A nanobody against an Ogataea Alba-like protein

The surface that the nanobody covered was made up of a helix, the neighbouring β-strands and a stretch near the C-terminus of the target, a DNA/RNA-binding protein Alba-like domain-containing protein from Ogataea. All structures and effects described here came from computation, and none was measured in an experiment. Numbering is sequential along each chain and follows no antibody scheme.

Target: MDEAVLKHLQRVPNLEQVVVRKNDGIKEKLDVLLSKCEQTPANIVLMAENEGIQKLLTIVEIMKRKHPTHQQFNKLTYREKSREASGPQDELRLQKPIKMPILYIYLHIGTDDSKTIDMDELKSQLADADWSCQSSSN

Starting nanobody: QVQLQESGGGLVQPGGSLRLSCAASGSISSIDIMGWYRQVPGKERELVATIFDNGSTDFADSARGRFTISRGNAKNTVYLQMNNLKPEDTAVYYCWSFNVKGGTGITWGQGTQVTVSS

At the start, the binder's CDR2 lay against target Glu51, Ile53, Gln54, Lys99 and Pro101. CDR3 ran from Leu57 and Glu61 on the helix across Asn74 and Leu103 to the C-terminal stretch, and CDR1 reached Leu76. Each variant was made from the running best, initially this design, and compared with it. All mutations were in the binder.

The first mutation was Ile33 to Asn in CDR1, where the isoleucine only grazed target Ile53. The variant was predicted to bind much worse and had no reliable pose. So light a contact did not explain the loss, though the isoleucine may have supported the surrounding loops.

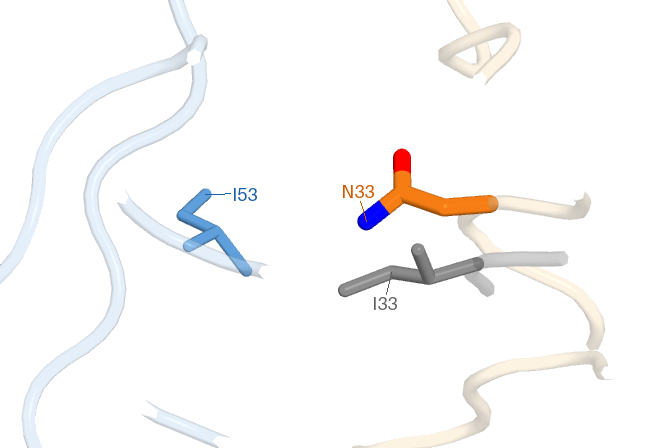
Ile33 to Asn near target Ile53, with the old side chain gray, the new one orange and target residues blue. Throughout, dashed lines are the polar contacts of just the one model drawn; the text counts only contacts that most of the models share.

Phe52 to Leu, Trp96 to Phe, Phe98 to Leu and Ile106 to Leu were tried together. Phe52 had rested on target Ile53 and Pro101, Trp96 on Gln54 and Leu57, Phe98 on Leu57, Asn74 and Leu103, and Ile106 on Glu61, with a backbone hydrogen bond to Asn138. Predicted affinity decreased, and the complex could not be modelled with confidence. Shrinking several aromatics at once may have loosened the fit, but no single mutation could be blamed.

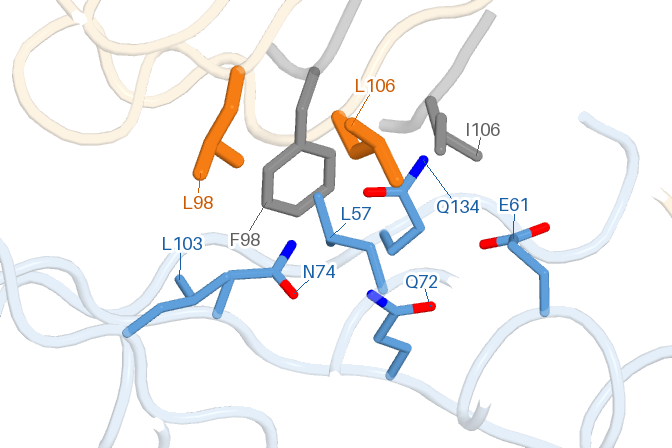
Phe98 to Leu and Ile106 to Leu, with target Leu57, Glu61, Asn74 and Leu103.

Asp58 to Ile changed a CDR2 residue that hydrogen-bonded to the backbone of target Glu51 while lying against its like-charged side chain. This variant came out ahead in the prediction and became the running best. Ile58 packed against Asn50 and Glu51, and relief of the repulsion, together with the nonpolar contact, probably outweighed the lost bond.

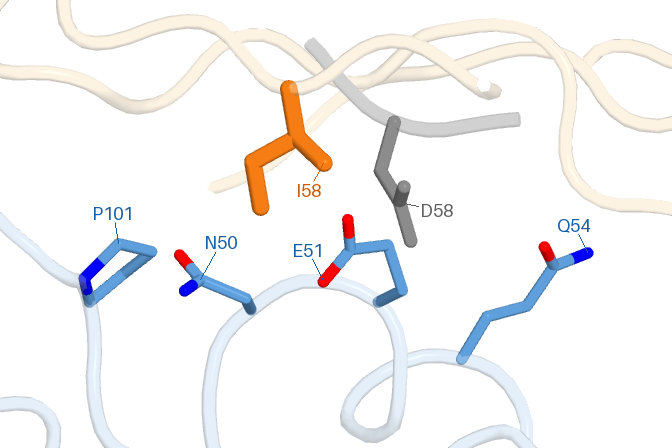
Asp58 to Ile beside target Asn50 and Glu51.

Ile33, which now rested on target Leu76, was next mutated to Glu. Predicted affinity decreased sharply, and no dependable pose emerged. As with asparagine, a polar group seemed poorly suited to these hydrophobic surroundings.

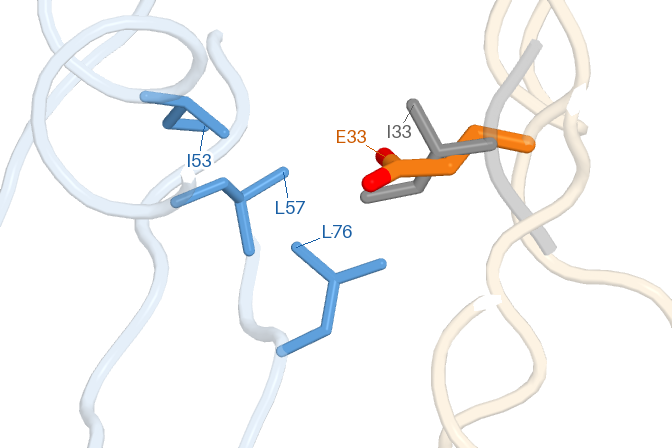
Ile33 to Glu, with target Ile53, Leu57 and Leu76.

Another variant combined Ile33 to Lys, Asp53 to Leu, Ile58 to Leu and Thr104 to Ser. Ile33 had contacted target Leu76, Asp53 had hydrogen-bonded to Tyr78, Ile58 had lain on Asn50 and Glu51, and Thr104 had brushed Gln134 and Ser135. It came out far behind in the prediction, with its placement uncertain. The earlier results made Lys33 a likely cause, though the other mutations may have contributed.

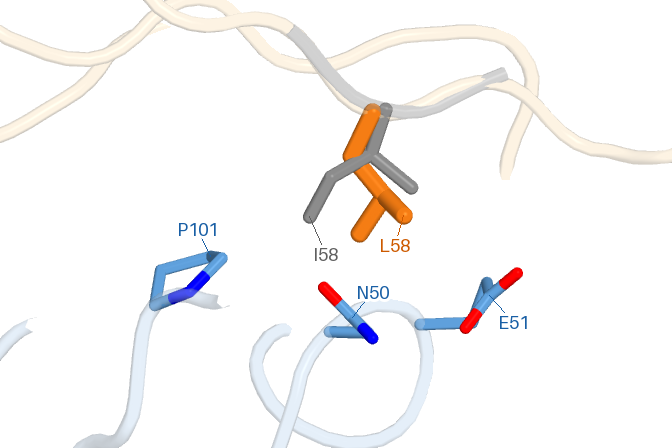
Ile58 to Leu near target Asn50, Glu51 and Pro101, with the variant laid onto the earlier design's pose.

Ile33 to Pro was paired with Phe52 to Leu. The isoleucine had touched target Leu76, and the phenylalanine sat among Ile53, Leu76, Tyr78 and Pro101. The pair was predicted to bind much worse and gave no trustworthy pose. Proline is nonpolar but constrains the backbone, so position 33 may have needed isoleucine's shape as well as its hydrophobicity, although Leu52 confounded the comparison.

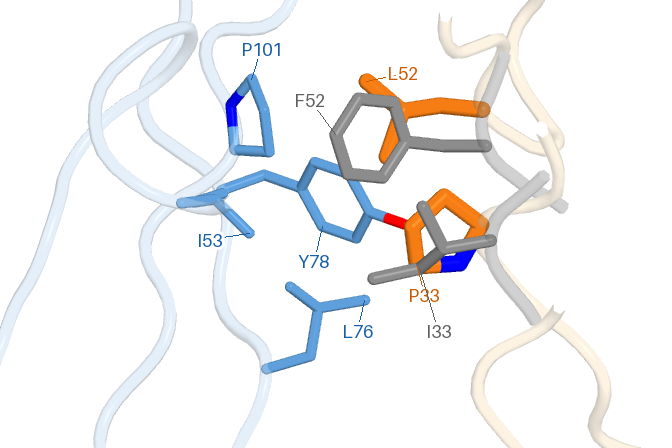
Phe52 to Leu and Ile33 to Pro, with target Ile53, Leu76, Tyr78 and Pro101.

Phe52 to Trp, on its own, enlarged the ring lying among target Ile53, Leu76, Tyr78 and Pro101. The decrease in predicted affinity was large, and the binder's position became uncertain. The indole was probably too bulky to sit comfortably there.

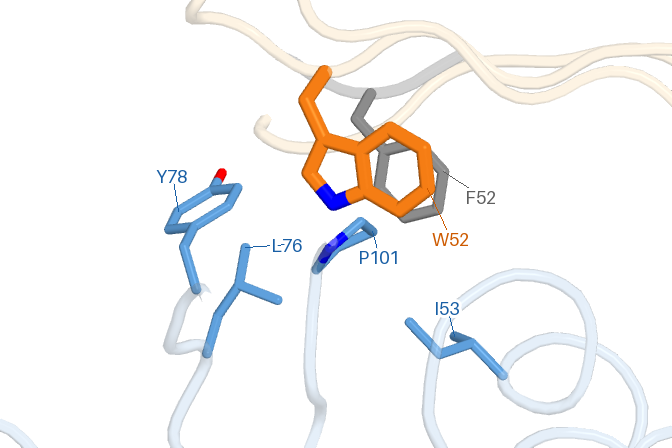
Phe52 to Trp among target Ile53, Leu76, Tyr78 and Pro101.

Ser56 to Trp replaced a small CDR2 residue that by now only skimmed target Tyr78 and Lys99. The variant was predicted to bind better and was carried forward. Trp56 hydrogen-bonded to Asn50 and spread over Asn50, Ile98, Lys99, Met100 and Pro101, apparently covering surface that serine could not reach. Binder Thr50 and Asn54 regained hydrogen bonds to target Gln54 and the Lys99 backbone, respectively, while binder Phe98 left Leu103.

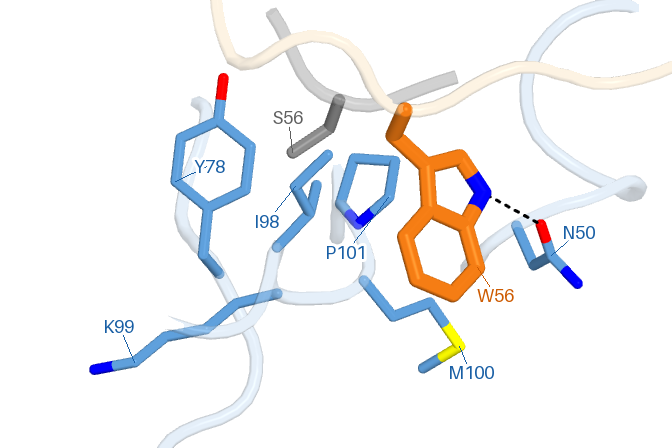
Ser56 to Trp, with target Asn50, Ile98, Lys99, Met100 and Pro101.

Thr50 to Asn, Ile58 to Asn, Phe98 to Lys and Gly103 to Ser came as a set. Thr50 had hydrogen-bonded to target Gln54, Ile58 had contacted Asn50 and Glu51, Phe98 had covered Leu57, and the Gly103 backbone had bonded to Gln134 and Ser135. The set fell far behind in the prediction and lacked a credible pose. Putting a charge beside Leu57 and giving up Ile58 were both plausible causes.

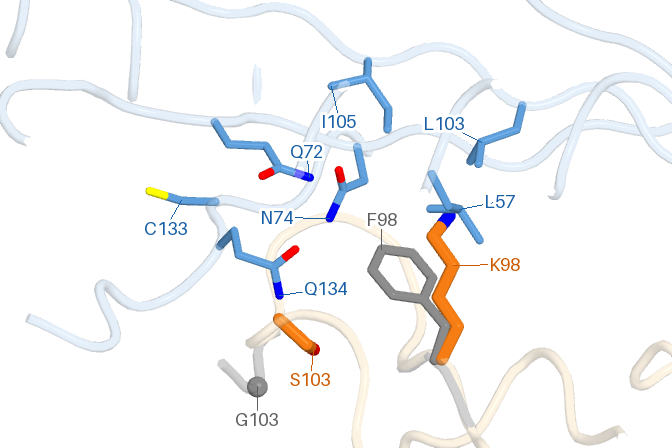
Phe98 to Lys and Gly103 to Ser near target Leu57, Leu103 and Gln134, with the variant laid onto the earlier design's pose.

Asn54 to Gly was made with Gly105 to Ala. Asn54 had leaned on target Tyr78 and hydrogen-bonded to the Lys99 backbone, whereas Gly105 had only grazed Glu61 and Gln134. Predicted affinity decreased greatly. Gly54 kept no lasting contact, Ala105 just reached Gln134, and a backbone bond from binder Val100 to target Asn74 vanished as one from Thr104 to Gln134 appeared. Losing the side chain at 54 seemed the likelier cause.

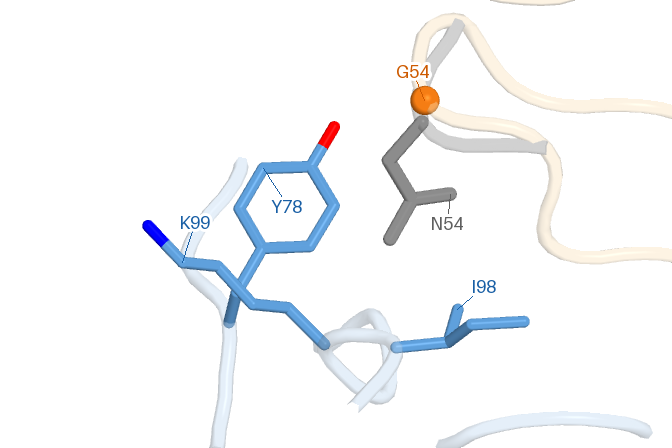
Asn54 to Gly, with target Tyr78, Ile98 and Lys99.

Phe52 to Trp was then combined with Phe98 to Tyr. The former ring had lain on target Ile53 and Pro101, the latter on Leu57. This variant was predicted to bind far worse, even though Trp52 added contact with Leu76 and Tyr98 formed hydrogen bonds to Gln72 and Gln134. Binder Asn54 also came off Tyr78. Since Trp52 alone had been costly, the tyrosine could not be judged.

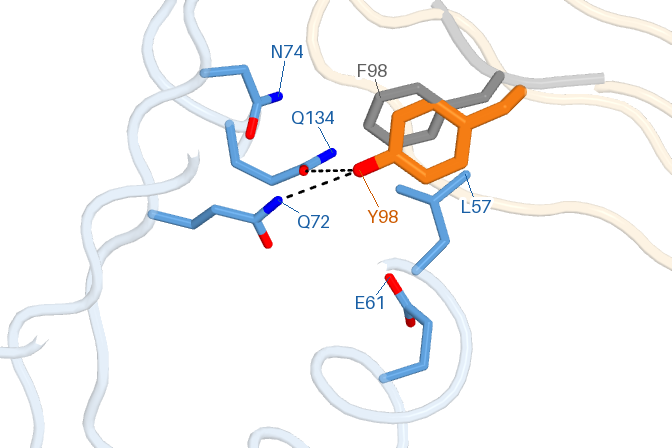
Phe98 to Tyr, with target Leu57, Gln72 and Gln134.

Asn99 to Ser and Gly103 to Thr both altered CDR3. Asn99 had only brushed target Gln134, and Gly103 had made backbone hydrogen bonds to Gln134 and Ser135. Predicted affinity increased, making this the running best. Ser99 lightly touched Asn74, and Thr103 rested on Ser135 without the glycine's bonds. Binder Phe98 returned to target Leu103, and Val100 moved from Leu76 to Ser132, so the gain may have come from the loop settling differently.

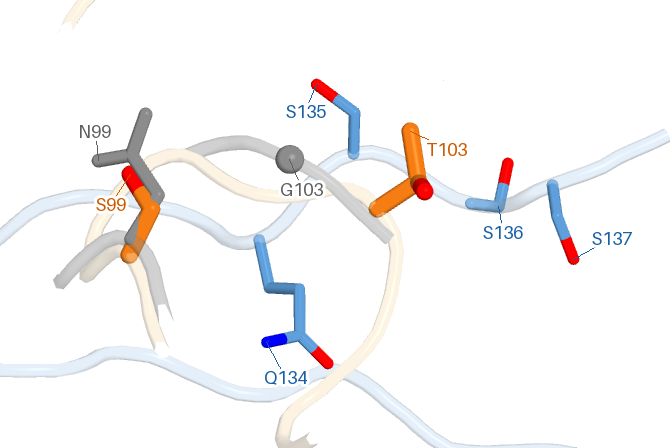
Gly103 to Thr and Asn99 to Ser beside target Gln134 to Ser137.

Phe52 to Leu was tried with Ile106 to Val. Phe52 had contacted target Ile53 and Pro101, and Ile106 had contacted Leu57 and Glu61. The prediction was about level, and neither mutation was kept. Leu52 lay on Leu76, Tyr78 and Pro101, and Val106 retained the isoleucine's partners. Leucine thus appeared tolerable at 52, suggesting that the earlier losses involving it owed more to the accompanying mutations.

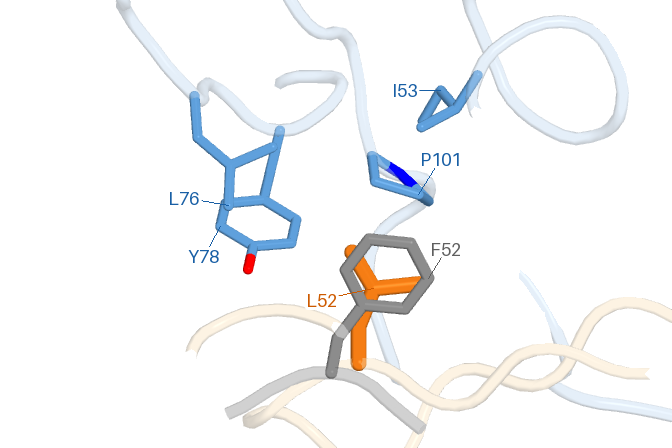
Phe52 to Leu among target Ile53, Leu76, Tyr78 and Pro101.

Trp96 to Thr, Val100 to Ser, Gly102 to Ser and Thr104 to His made up the next variant. Trp96 had covered target Gln54 and Leu57, Val100 had touched Asn74 and Ser132, and Gly102 had skimmed Gln134 and Ser135. The backbones of Val100 and Thr104 had bonded to Asn74 and Gln134, respectively. The variant came out behind in the prediction. Thr96 and His104 held no stable contact, and binder Thr50 and Ile106 lost target Gln54 and Glu61. Backbone bonds from Ser100 and Ser102 to Asn74, and new polar contacts elsewhere, apparently did not make up for uncovering the helix.

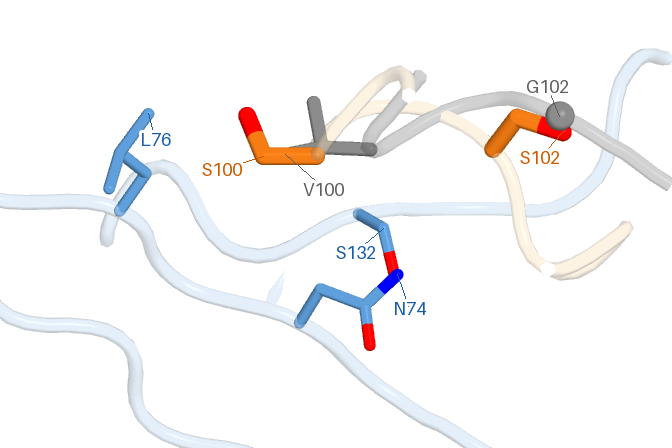
Val100 to Ser and Gly102 to Ser, with target Asn74, Leu76 and Ser132.

Trp96 to Ala and Val100 to Tyr likewise changed the residues lying on target Gln54 and Leu57 and on Asn74 and Ser132. Predicted affinity decreased steeply. Tyr100 kept the backbone bond to Asn74 and reached Leu76 and Leu103, but Ala96 made no persistent contact, and binder Phe98 and Ile106 slipped off target Leu103 and Leu57. The missing tryptophan was again a likely cause, though the tyrosine may also have crowded its neighbours.

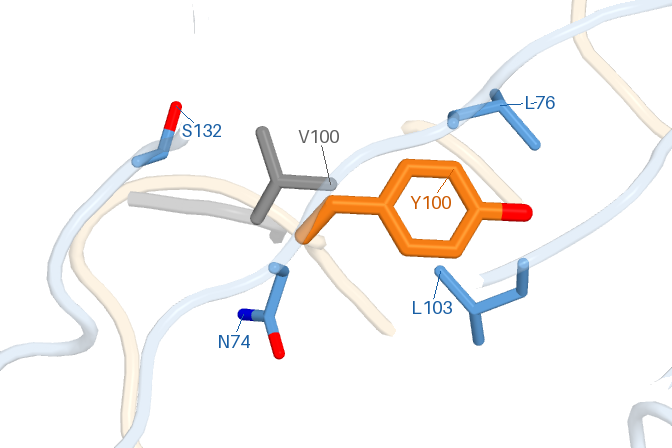
Val100 to Tyr, with target Asn74, Leu76, Leu103 and Ser132.

Asp32 to Arg, Asn54 to Trp, Phe98 to Trp and Lys101 to Arg were introduced together. Asp32 had touched target Leu76, Asn54 had contacted Tyr78 and bonded to the Lys99 backbone, Phe98 had lain on Leu57 and Leu103, and Lys101 had grazed Ser132. The variant was predicted to bind better and became the running best. Arg32 stayed on Leu76, Trp54 kept the Lys99 bond while covering Leu76, Lys99 and Pro101, Trp98 added Asn74, and Arg101 hydrogen-bonded to Ser132. In the framework, Tyr37 gained a hydrogen bond to target Gln54 and Arg64 a salt bridge to Glu51. Broader aromatic coverage may have helped, but no mutation was isolated.

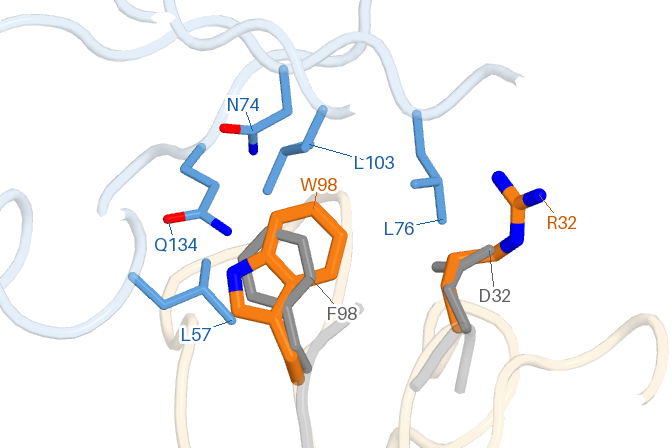
Phe98 to Trp and Asp32 to Arg, with target Leu57, Asn74, Leu76 and Leu103.

Arg101 to Lys was paired with Gly105 to Ser. The arginine had hydrogen-bonded to target Ser132, and the glycine had scarcely met Gln134. Predicted affinity was essentially unchanged, and the running best stayed. Lys101 lost the bond, while Ser105 bonded to target Lys64 and rested on Gln134. These effects were either small or cancelled out.

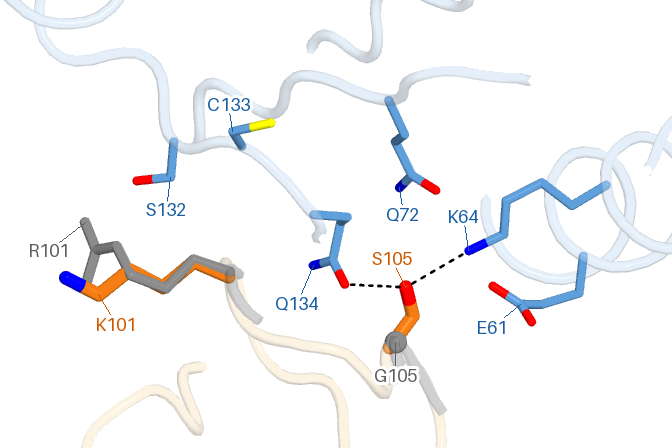
Gly105 to Ser and Arg101 to Lys, with target Lys64, Ser132 and Gln134.

Thr103 to Ala trimmed a side chain resting on target Ser135. The variant was predicted to bind about as well and was not kept. Ala103 only brushed Ser135 and Ser137, suggesting that the threonine's own contact had mattered little.

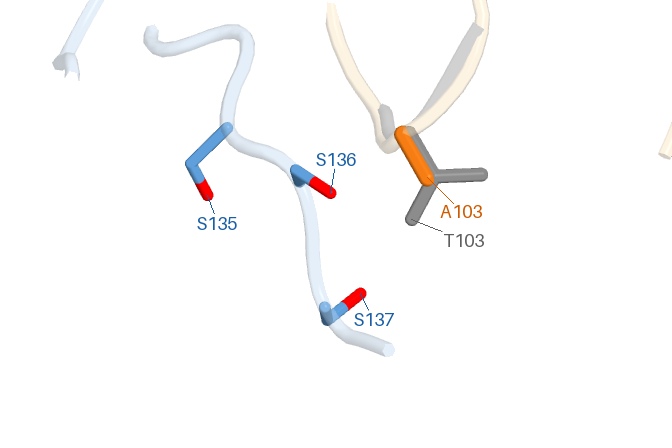
Thr103 to Ala beside target Ser135, Ser136 and Ser137.

The best design overall carried Asp32 to Arg, Asn54 to Trp, Ser56 to Trp, Asp58 to Ile, Phe98 to Trp, Asn99 to Ser, Lys101 to Arg and Gly103 to Thr. It was predicted to bind far better than the starting nanobody, with a confidently modelled interface.

Final nanobody: QVQLQESGGGLVQPGGSLRLSCAASGSISSIRIMGWYRQVPGKERELVATIFDWGWTIFADSARGRFTISRGNAKNTVYLQMNNLKPEDTAVYYCWSWSVRGTTGITWGQGTQVTVSS

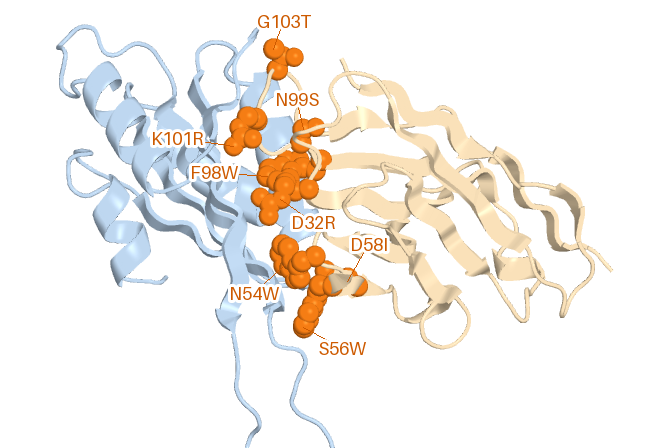
The whole final complex, with the target pale blue, the binder pale orange and side chains that differ from the start as orange spheres.

The predictions favored broad aromatic coverage of this target. In CDR2 that meant Trp56 over target Asn50 and Lys99 to Pro101, and a side chain at 54, tryptophan in the best design, able to bond to the Lys99 backbone. Position 52 suited phenylalanine, or apparently leucine, against Leu76 and Pro101, and position 58 suited isoleucine beside Glu51. In CDR3, Trp96 and an aromatic at 98 covered the patch around Leu57, with Ile106 alongside, although these were never varied singly. Binder Tyr37 and Thr50 supplied hydrogen bonds to target Gln54, and Arg64 paired with Glu51. Side chains at 101, 103 and 105, near the target's C-terminal stretch, seemed more forgiving.

The predictions disfavored every replacement tried for Ile33, tryptophan at 52, an acidic residue at 58 facing target Glu51, and variants that shrank Trp96 or removed the side chain at 54. Added bulk was favored where there appeared to be open surface to cover, and new hydrogen bonds did not rescue variants that seemed to disturb the central packing.